Designing an antibody against a Hymenobacter protein

The target is the gliding motility-associated C-terminal domain-containing protein from Hymenobacter: MTFSAPVEVRVEPALAIFIPNIFTPNHDGKNDVFELKLQYPRTFQLQVFNRWGREVFNTSTYGDFWTGSGASEGAYYYLCRYSTDCDPAEQTVKGWISLAP

The starting antibody Fv, with its heavy and light chains each numbered sequentially: VH: EVQLQESGPSLVKPSQTLSLTCSVTGDSITKGERSWIRKFPGNKLEYMGYIMVDGDTGYHPSLKSRISITRDTSKNQYYLQLNSVTTEDTATYYCARGELDYWGQGTSVTVSS VL: DIVLTQSPATLSVTPGDSVSLSCRASQSVSSNLHWYQQKSHESPRLLIKYASTRVSGIPSRFSGSGSGTDFTLSINSVETEDFGMYFCQQDRSLNVTFGGGTKLEIK

This is the structural model for those sequences.
């Protein structure tokens, strides 16, 4: 007879999200989209703006990531708002993503 | 039609703070990046910094310790503050929209005792 | 920072001449290179965006070419209103930079 362990180890989420700083939409199957990694999303919104602050992408669907189609190389500004099942308070993360060859 | 217009003093004494206002009509300042650019005697242009759609800012590294860009969205204005000015800050100052497709007329600022 | 070097510093021509202005970048900017005209006592005016796209309202005598590090602004049959300063600008990097300018003046 065996005891199952009742406790799962949780990682303390200082940041429950991973956001790359570069992607290469060159159709090689690697880093072809601006993919964010978020576990257990409850709410999600991602906006991407070009260098000049014009919105080029907006989604409220986790997994619907920006492909960079029609966009020039360079720096793009993102705003992401999210909550998770583990932390229902809305978090906002922002930063620059490089679109490279 | 989008218009940007700079206002502020034309003469500032060394060590003081230069404060400029950009008044914007025909476009909301929250719909894109807004920036400050200056042109030195001798026609050298310097991109000083920006304020983004969410109010976040970024500055030229040489100015980072003494520059501040802020905005008042209810007035559709944004502002430049440059602390501890020297004669090397004498320039024409422009405000501009992010694509740098619309510029203000520029305001000449002399830093002199 | 990406340095943009414009040459020549001054170009003296007679109206009707055709000219080319050079902009060289210290590292590749892809096609993120833009051209401006600035006349005395005026603000800069965007002429060409993304190396070769003429902005609406800019006369067809202006054209741009190049990619990577070497870029050219061409003016076919210079007119008297074309005299002034010309600047290139890059925004491939977050730190926007300008070239030192070329003065186009009457011979």
């Amino acid at each position: 007879m065996t005891f199952s362990a009742p406790v799962e180890v949780r990682v303390e989420p200082a940041l429950a999200i991973f956001i790359p700083n570069i992607f290469t939409p060159n159709h090689d199957g690697k880093n072809d989209v601006f993919e964010l990694k978020l576990q257990y999303p409850r709410t999600f919104q991602l906006q991407v703006f070009n260098r000049w602050g014009r919105e080029v992408f907006n989604t409220s669907t986790y997994g619907d990531f920006w492909t960079g189609s029609g966009a020039s190389e360079g720096a793009y500004y993102y705003l992401c708002r999210y909550s998770t099942d583990c932390d229902p308070a809305e978090q906002t993360v922002k930063g620059w993503i490089s679109l490279a060859p | 039609e989008v218009q940007l217009q700079e206002s502020g003093p034309s003469l500032v004494k060394p060590s003081q703070t230069l404060s400029l206002t950009c008044s914007v009509t025909g476009d909301s300042i929250t719909k894109g990046e807004r920036s400050w650019i200056r042109k030195f005697p001798g026609n050298k242009l310097e991109y000083m910094g920006y304020i983004m759609v969410d109010g976040d800012t970024g500055y030229h590294p040489s100015l980072k310790s003494r520059i501040s860009i802020t905005r008042d969205t209810s007035k559709n204005q944004y502002y430049l503050q440059l602390n501890s000015v020297t004669t090397e800050d004498t320039a024409t100052y422009y405000c501009a929209r992010g694509e740098l497709d619309y510029w203000g007329q520029g305001t000449s600022v002399t830093v002199s005792s | 920072d990406i340095v943009l070097t414009q040459s020549p510093a001054t170009l003296s021509v007679t109206p009707g001449d055709s000219v080319s202005l050079s902009c060289r970048a210290s590292q590749s900017v892809s096609s993120n290179l833009h051209w401006y005209q600035q006349k005395s006592h005026e603000s800069p005016r965007l002429l060409i965006k993304y190396a070769s796209t003429r902005v609406s309202g800019i006369p067809s005598r202006f054209s741009g070419s190049g990619s990577g590090t070497d870029f050219t602004l061409s003016i076919n049959s210079v007119e008297t209103e074309d005299f002034g300063m010309y600047f290139c600008q890059q925004d491939r990097s977050l730190n926007v930079t300008f070239g030192g300018g070329t003065k186009l003046e009457i011979k």

All structures and binding outcomes here are computed predictions, not measurements.

The first step is heavy Glu99Phe/light Ser30Asn, and the predicted verdict is a large loss against the starting design. Heavy Glu99 rests against target Trp52, while light Ser30 grazes target Glu73. The variant has no reliable docked structure, so contacts cannot explain the drop.

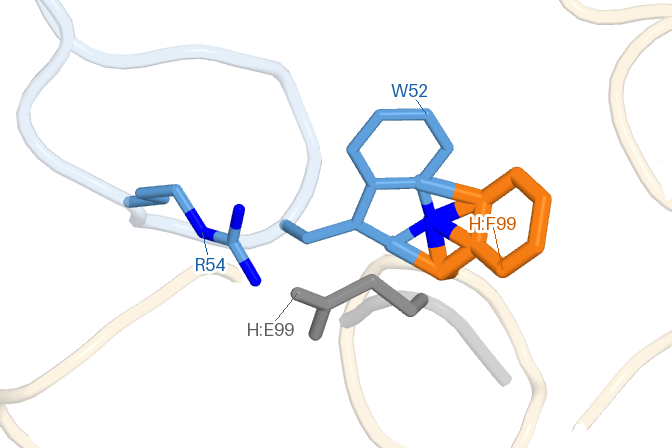
Heavy Glu99Phe near target Trp52 and Arg54, with the old side chain gray, the new one orange and target residues blue. Each close-up shows one of several predicted models, with close polar atoms joined by dashes; the text follows the consensus of the predictions, so the two can differ.

So, heavy Gly98Leu/light Tyr50Met versus the current lead, still the starting design: the variant is predicted to bind far more weakly. Light Tyr50 lies against target Trp52, and heavy Gly98 just reaches it. Crowding by the leucine or loss of the aromatic ring could be responsible, but the model settles on no clear placement.

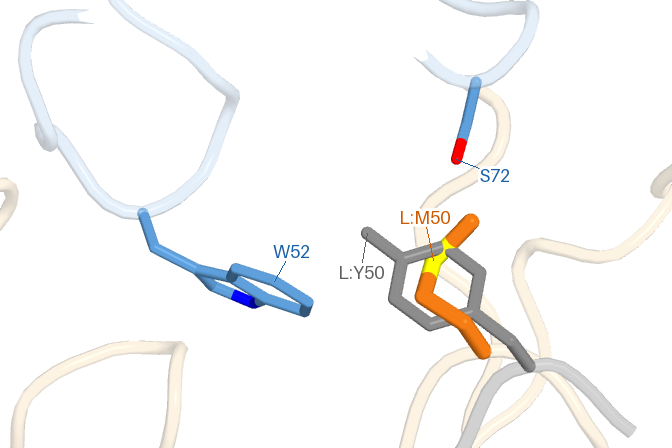
Light Tyr50Met near target Trp52 and Ser72.

For heavy Met52His/Glu99Ile, the computed result is a large loss. Heavy Met52 sits against target Tyr77 and Trp96, an aromatic surface that plausibly suits flexible, nonpolar methionine better than histidine. Heavy Glu99 changes too, and the new contacts are uncertain.

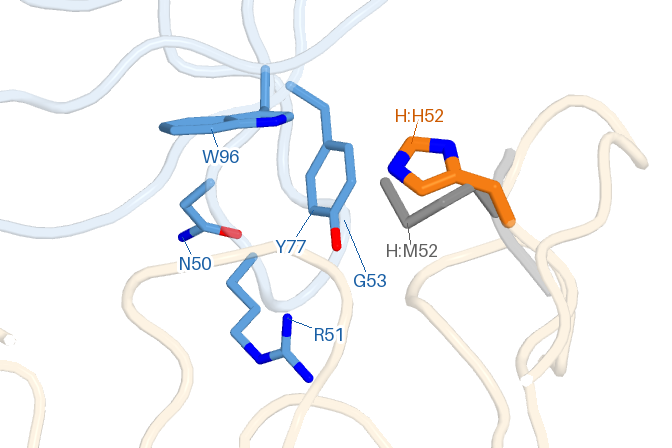
Heavy Met52His near target Arg51, Tyr77 and Trp96.

In heavy Gly98Leu/light Leu94Arg, predicted binding is weaker than in the current lead. Light Leu94 touches target Arg51 and Trp96, and its backbone hydrogen bonds to Arg51. An arginine here would bring like charges together, though no dependable structure emerges to show this.

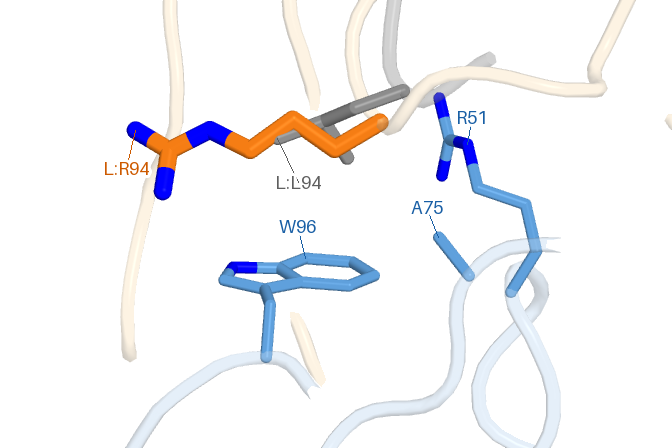
Light Leu94Arg near target Arg51, Ala75 and Trp96.

Following light His34Met/Ser93Gly, the antibody is expected to bind about as strongly as before. Light position 34 has no stable target contact either way, and light 93 only skims target Arg51. Heavy Leu100 comes to rest on target Trp52 without evident benefit, and the lead stays unchanged.

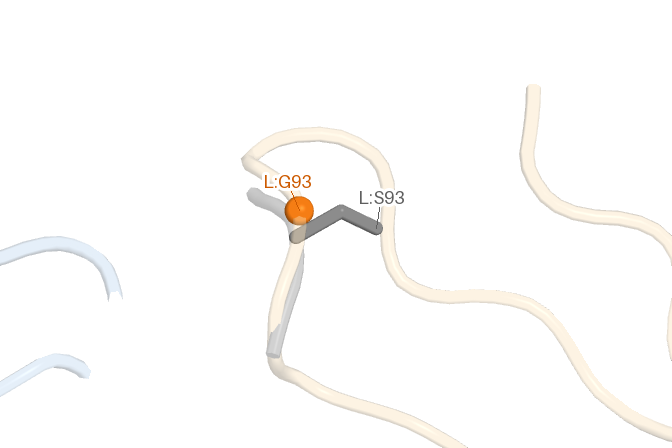
Light Ser93Gly, with no target residue close enough to draw.

The next step is heavy Asp56His/light Arg92Glu, and its predicted verdict is a large loss. Heavy Asp56 sits beside target Lys94, while light Arg92 forms a salt bridge with target Glu73 and covers Gly74. The variant cannot be placed reliably, but removing one complementary charge and reversing another is a likely cause.

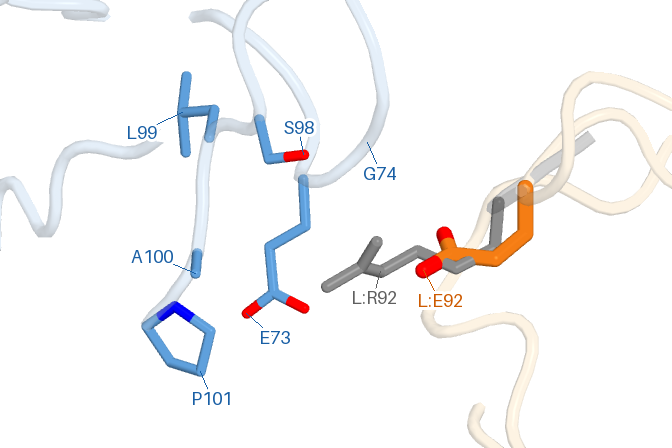
Light Arg92Glu near target Glu73 and Gly74.

Set against the current lead, heavy Tyr50Ala/light Asp91Val is predicted to bind far more weakly. Heavy Tyr50 hydrogen bonds to target Trp96 and lies against it, and light Asp91 does the same with target Trp52. Neither new side chain can hydrogen bond, which may explain the loss, although the variant's position is unresolved.

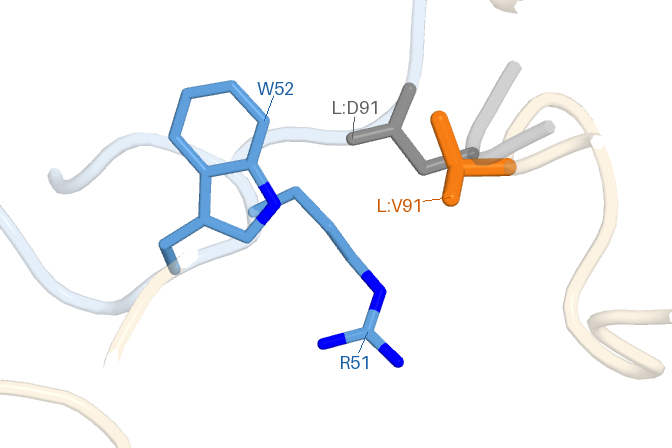
Light Asp91Val, laid onto the earlier design's pose, near target Arg51 and Trp52.

With heavy Val53Phe/light Asp91Glu, the computed result is a gain. Heavy Val53 touches target Phe49 and Gly53; phenylalanine keeps these contacts and extends to Tyr77 and Leu79, while heavy Asp54 loses touch with Leu79. Light Glu91 stays against target Trp52 but gives up the hydrogen bond. Fuller coverage of a hydrophobic patch is the likelier source of the gain, and both substitutions carry forward into the new lead.

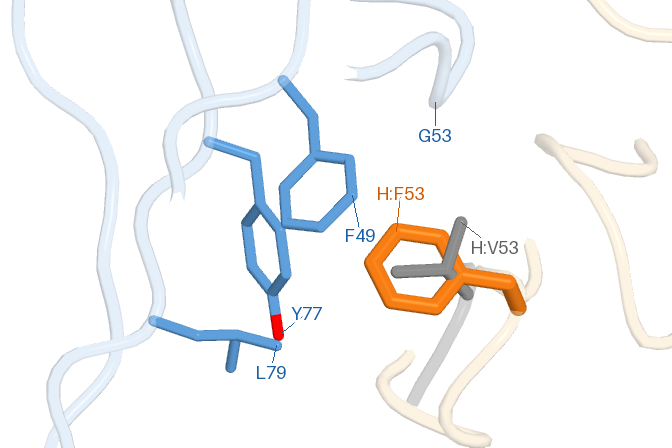
Heavy Val53Phe near target Phe49, Gly53, Tyr77 and Leu79.

In heavy Gly32Leu/Glu33Gln, predicted binding is stronger than in the current lead. Heavy Gly32 only skims target Trp52 and Gly53, whereas leucine settles against Arg54. Heavy Gln33 trades a salt bridge with target Arg51 for a hydrogen bond to its backbone, keeping the backbone hydrogen bond and close fit with Trp52.

Heavy Glu99 now meets target Arg54, and heavy Leu100 meets Trp52, though heavy Arg97 brings a like charge near Arg54. The broader grip on this loop may account for the gain. Both substitutions are kept, and this variant becomes the lead.

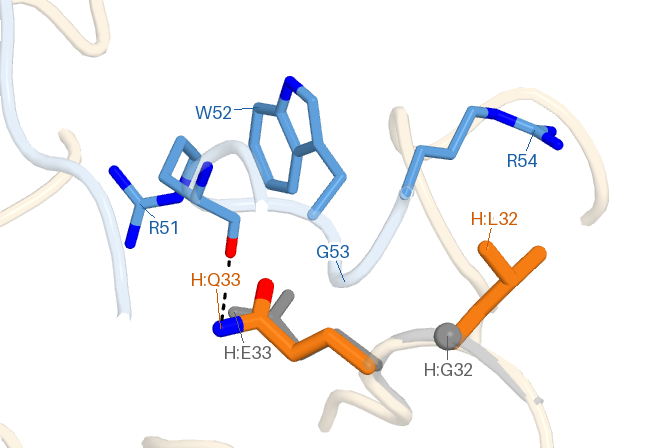
Heavy Gly32Leu/Glu33Gln near target Arg51, Trp52, Gly53 and Arg54.

Following heavy Glu99Val/Asp101Gln, the antibody is expected to bind more weakly. In the current lead, heavy Glu99 forms a salt bridge with target Arg54, which heavy Asp101 grazes. Valine keeps only the contact with target Trp52, and glutamine makes no lasting contact. Removing both acids probably leaves Arg54 poorly compensated near heavy Arg97.

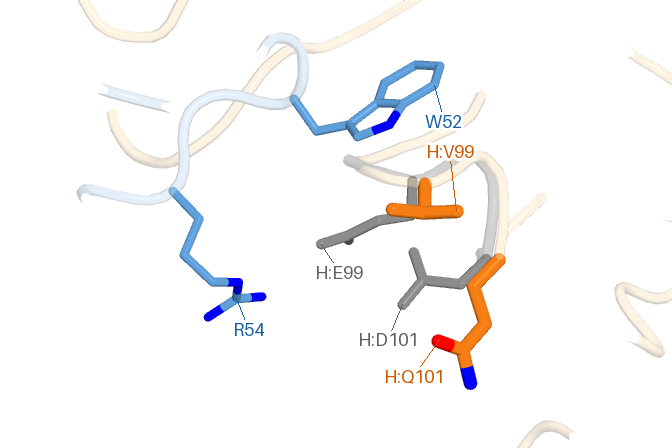
Heavy Glu99Val/Asp101Gln near target Trp52 and Arg54.

For heavy Tyr50His/light Asn32Leu, the predicted verdict is a large loss. Histidine loses the tyrosine's hydrogen bond and contact with target Trp96, and heavy Met52 also leaves that ring. Leucine cannot reproduce light Asn32's hydrogen bond to the target Glu73 backbone, and heavy Gln33 loses its bond to target Arg51. New hydrogen bonds from light Glu91 to target Arg51 and Trp52 apparently fail to compensate.

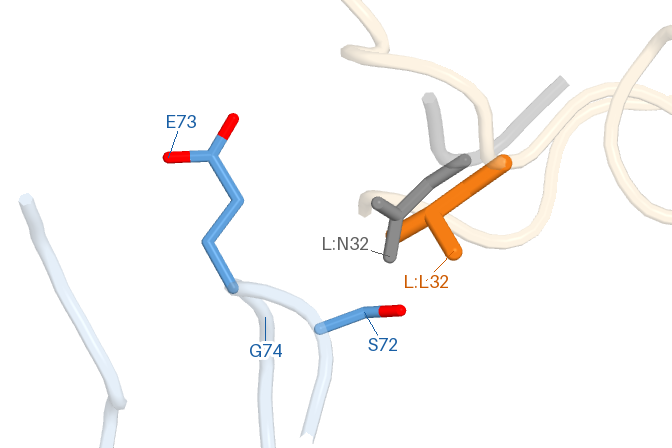
Light Asn32Leu near target Ser72, Glu73 and Gly74.

So, heavy Asp54Asn/Glu99Trp versus the current lead: the variant is predicted to bind far more weakly. Heavy Asn54 retains the hydrogen bond to target Tyr77 but fits against it less closely. Heavy Trp99 touches target Trp52 and Arg54 but cannot form the salt bridge. Once more, the loss may reflect removing acids from a site rich in positive charge.

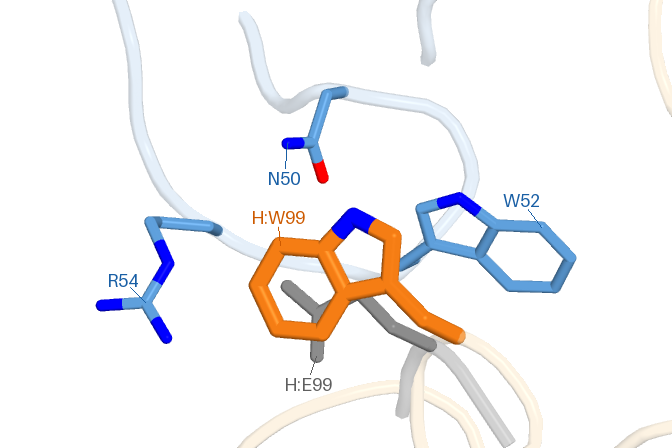
Heavy Glu99Trp near target Asn50, Trp52 and Arg54.

For heavy Leu100Phe/Asp101Glu, the computed result is rough parity, so the lead stands. Phenylalanine contacts target Trp52 as leucine does, and light Tyr50 and Glu91 gain hydrogen bonds to target Trp52 and Arg51, respectively. The longer heavy Glu101 forms a salt bridge with target Arg54 while heavy Glu99 loses its own, suggesting that either position can supply the acid.

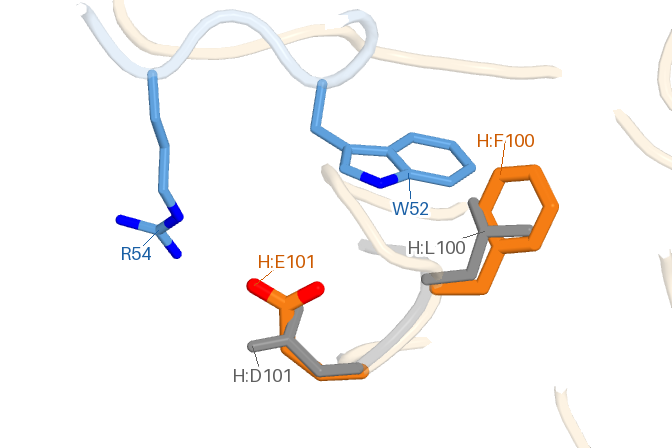
Heavy Leu100Phe/Asp101Glu near target Trp52 and Arg54.

In heavy Met52Asn/Gly98Leu, predicted binding is far weaker than in the current lead. Heavy Leu98 does rest against target Trp52, but the short, polar heavy Asn52 merely brushes target Tyr77 and Trp96. Losing methionine's cover of those rings is a plausible cost, though the leucine may contribute.

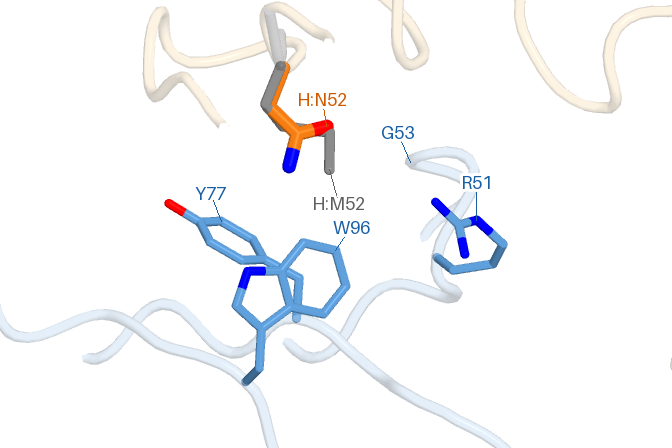
Heavy Met52Asn near target Arg51, Gly53, Tyr77 and Trp96.

Following heavy Gly98Ile/light Tyr50Phe, the antibody is expected to bind far more weakly. Heavy Ile98 adds little contact, and heavy Glu99 loses its salt bridge and contact with target Arg54. Light position 50 gives up a faint touch on target Trp52. Every enlargement of heavy Gly98 so far accompanies a loss, hinting that the loop needs glycine's small size or flexibility, but each comes with another substitution.

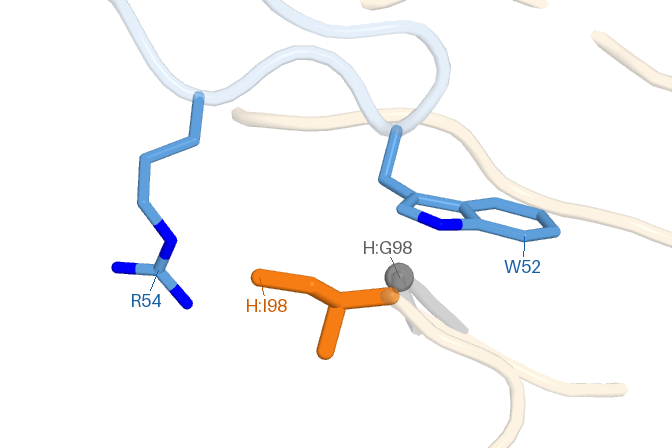
Heavy Gly98Ile near target Trp52 and Arg54.

For heavy Asp54Phe/light Arg92Lys, the predicted verdict is a large loss. Lysine preserves the salt bridge to target Glu73 and the contact with Gly74, although light Ser30 slips off Glu73. Heavy Phe54 abandons the hydrogen bond to target Tyr77 and moves onto Phe49 and Leu79. Heavy Phe53 loses Leu79, so the neighboring rings may compete for one patch. Heavy Gln33 also loses its bond to the target Arg51 backbone.

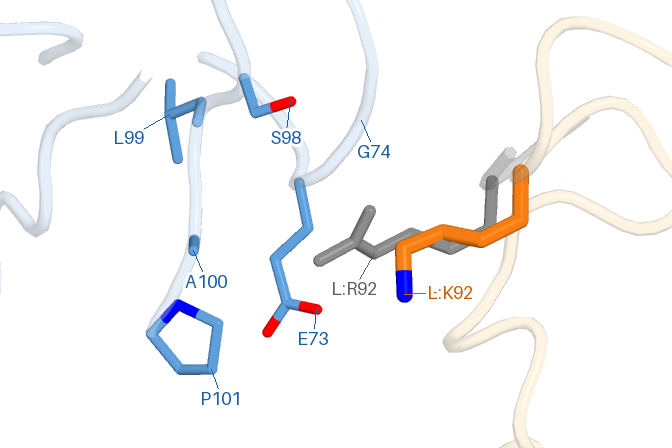
Light Arg92Lys near target Glu73 and Gly74.

Compared with the current lead, light Tyr50Asn/Glu91Asp is predicted to bind about the same, and it is not carried forward. Light Asn50 loses the tyrosine's faint contacts, while light Asp91 restores the hydrogen bond to target Trp52 and light Val96 moves against that ring. This suggests that either acid serves at light 91 and that heavy Phe53 drove the earlier gain, though neither point is tested alone.

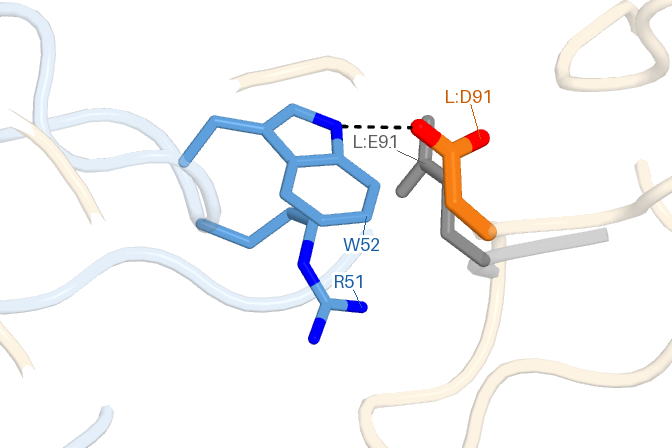
Light Glu91Asp near target Arg51 and Trp52.

The best design overall carries heavy Gly32Leu/Glu33Gln/Val53Phe and light Asp91Glu. It is predicted to bind far better than the start, with moderate confidence in the modelled interface.

Its sequence is: VH: EVQLQESGPSLVKPSQTLSLTCSVTGDSITKLQRSWIRKFPGNKLEYMGYIMFDGDTGYHPSLKSRISITRDTSKNQYYLQLNSVTTEDTATYYCARGELDYWGQGTSVTVSS VL: DIVLTQSPATLSVTPGDSVSLSCRASQSVSSNLHWYQQKSHESPRLLIKYASTRVSGIPSRFSGSGSGTDFTLSINSVETEDFGMYFCQQERSLNVTFGGGTKLEIK

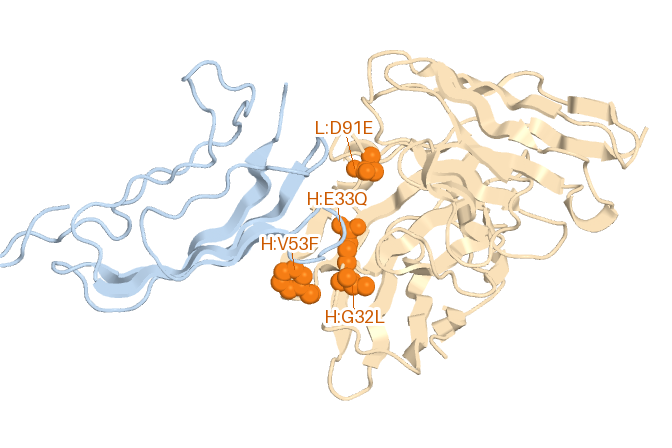
The final complex, with the target pale blue, the antibody pale orange and side chains that differ from the start as orange spheres.

The predictions favor a binder that surrounds the target loop from Arg51 to Arg54. Heavy Gln33 and the backbone of light Leu94 hydrogen bond to this loop, an acid at light 91 and a hydrophobic residue at heavy 100 flank Trp52, and heavy Leu32 and an acid at heavy 99 or 101 engage Arg54. On the target's strands, they favor an aromatic at heavy 53 over Phe49, Tyr77 and Leu79, with heavy Met52 and Tyr50 covering Trp96. The polar partners are heavy Asp54 for target Tyr77, heavy Asp56 for target Lys94, and light Asn32 and a positive light 92 for target Glu73.

They disfavor bulk at heavy 98, hydrophobic replacements for heavy Glu99, polar replacements for heavy Met52, smaller residues at heavy 50, removal of heavy Asp54, and like charges facing target Arg51 or Glu73. Because all substitutions come in pairs, these single-position preferences remain inferences.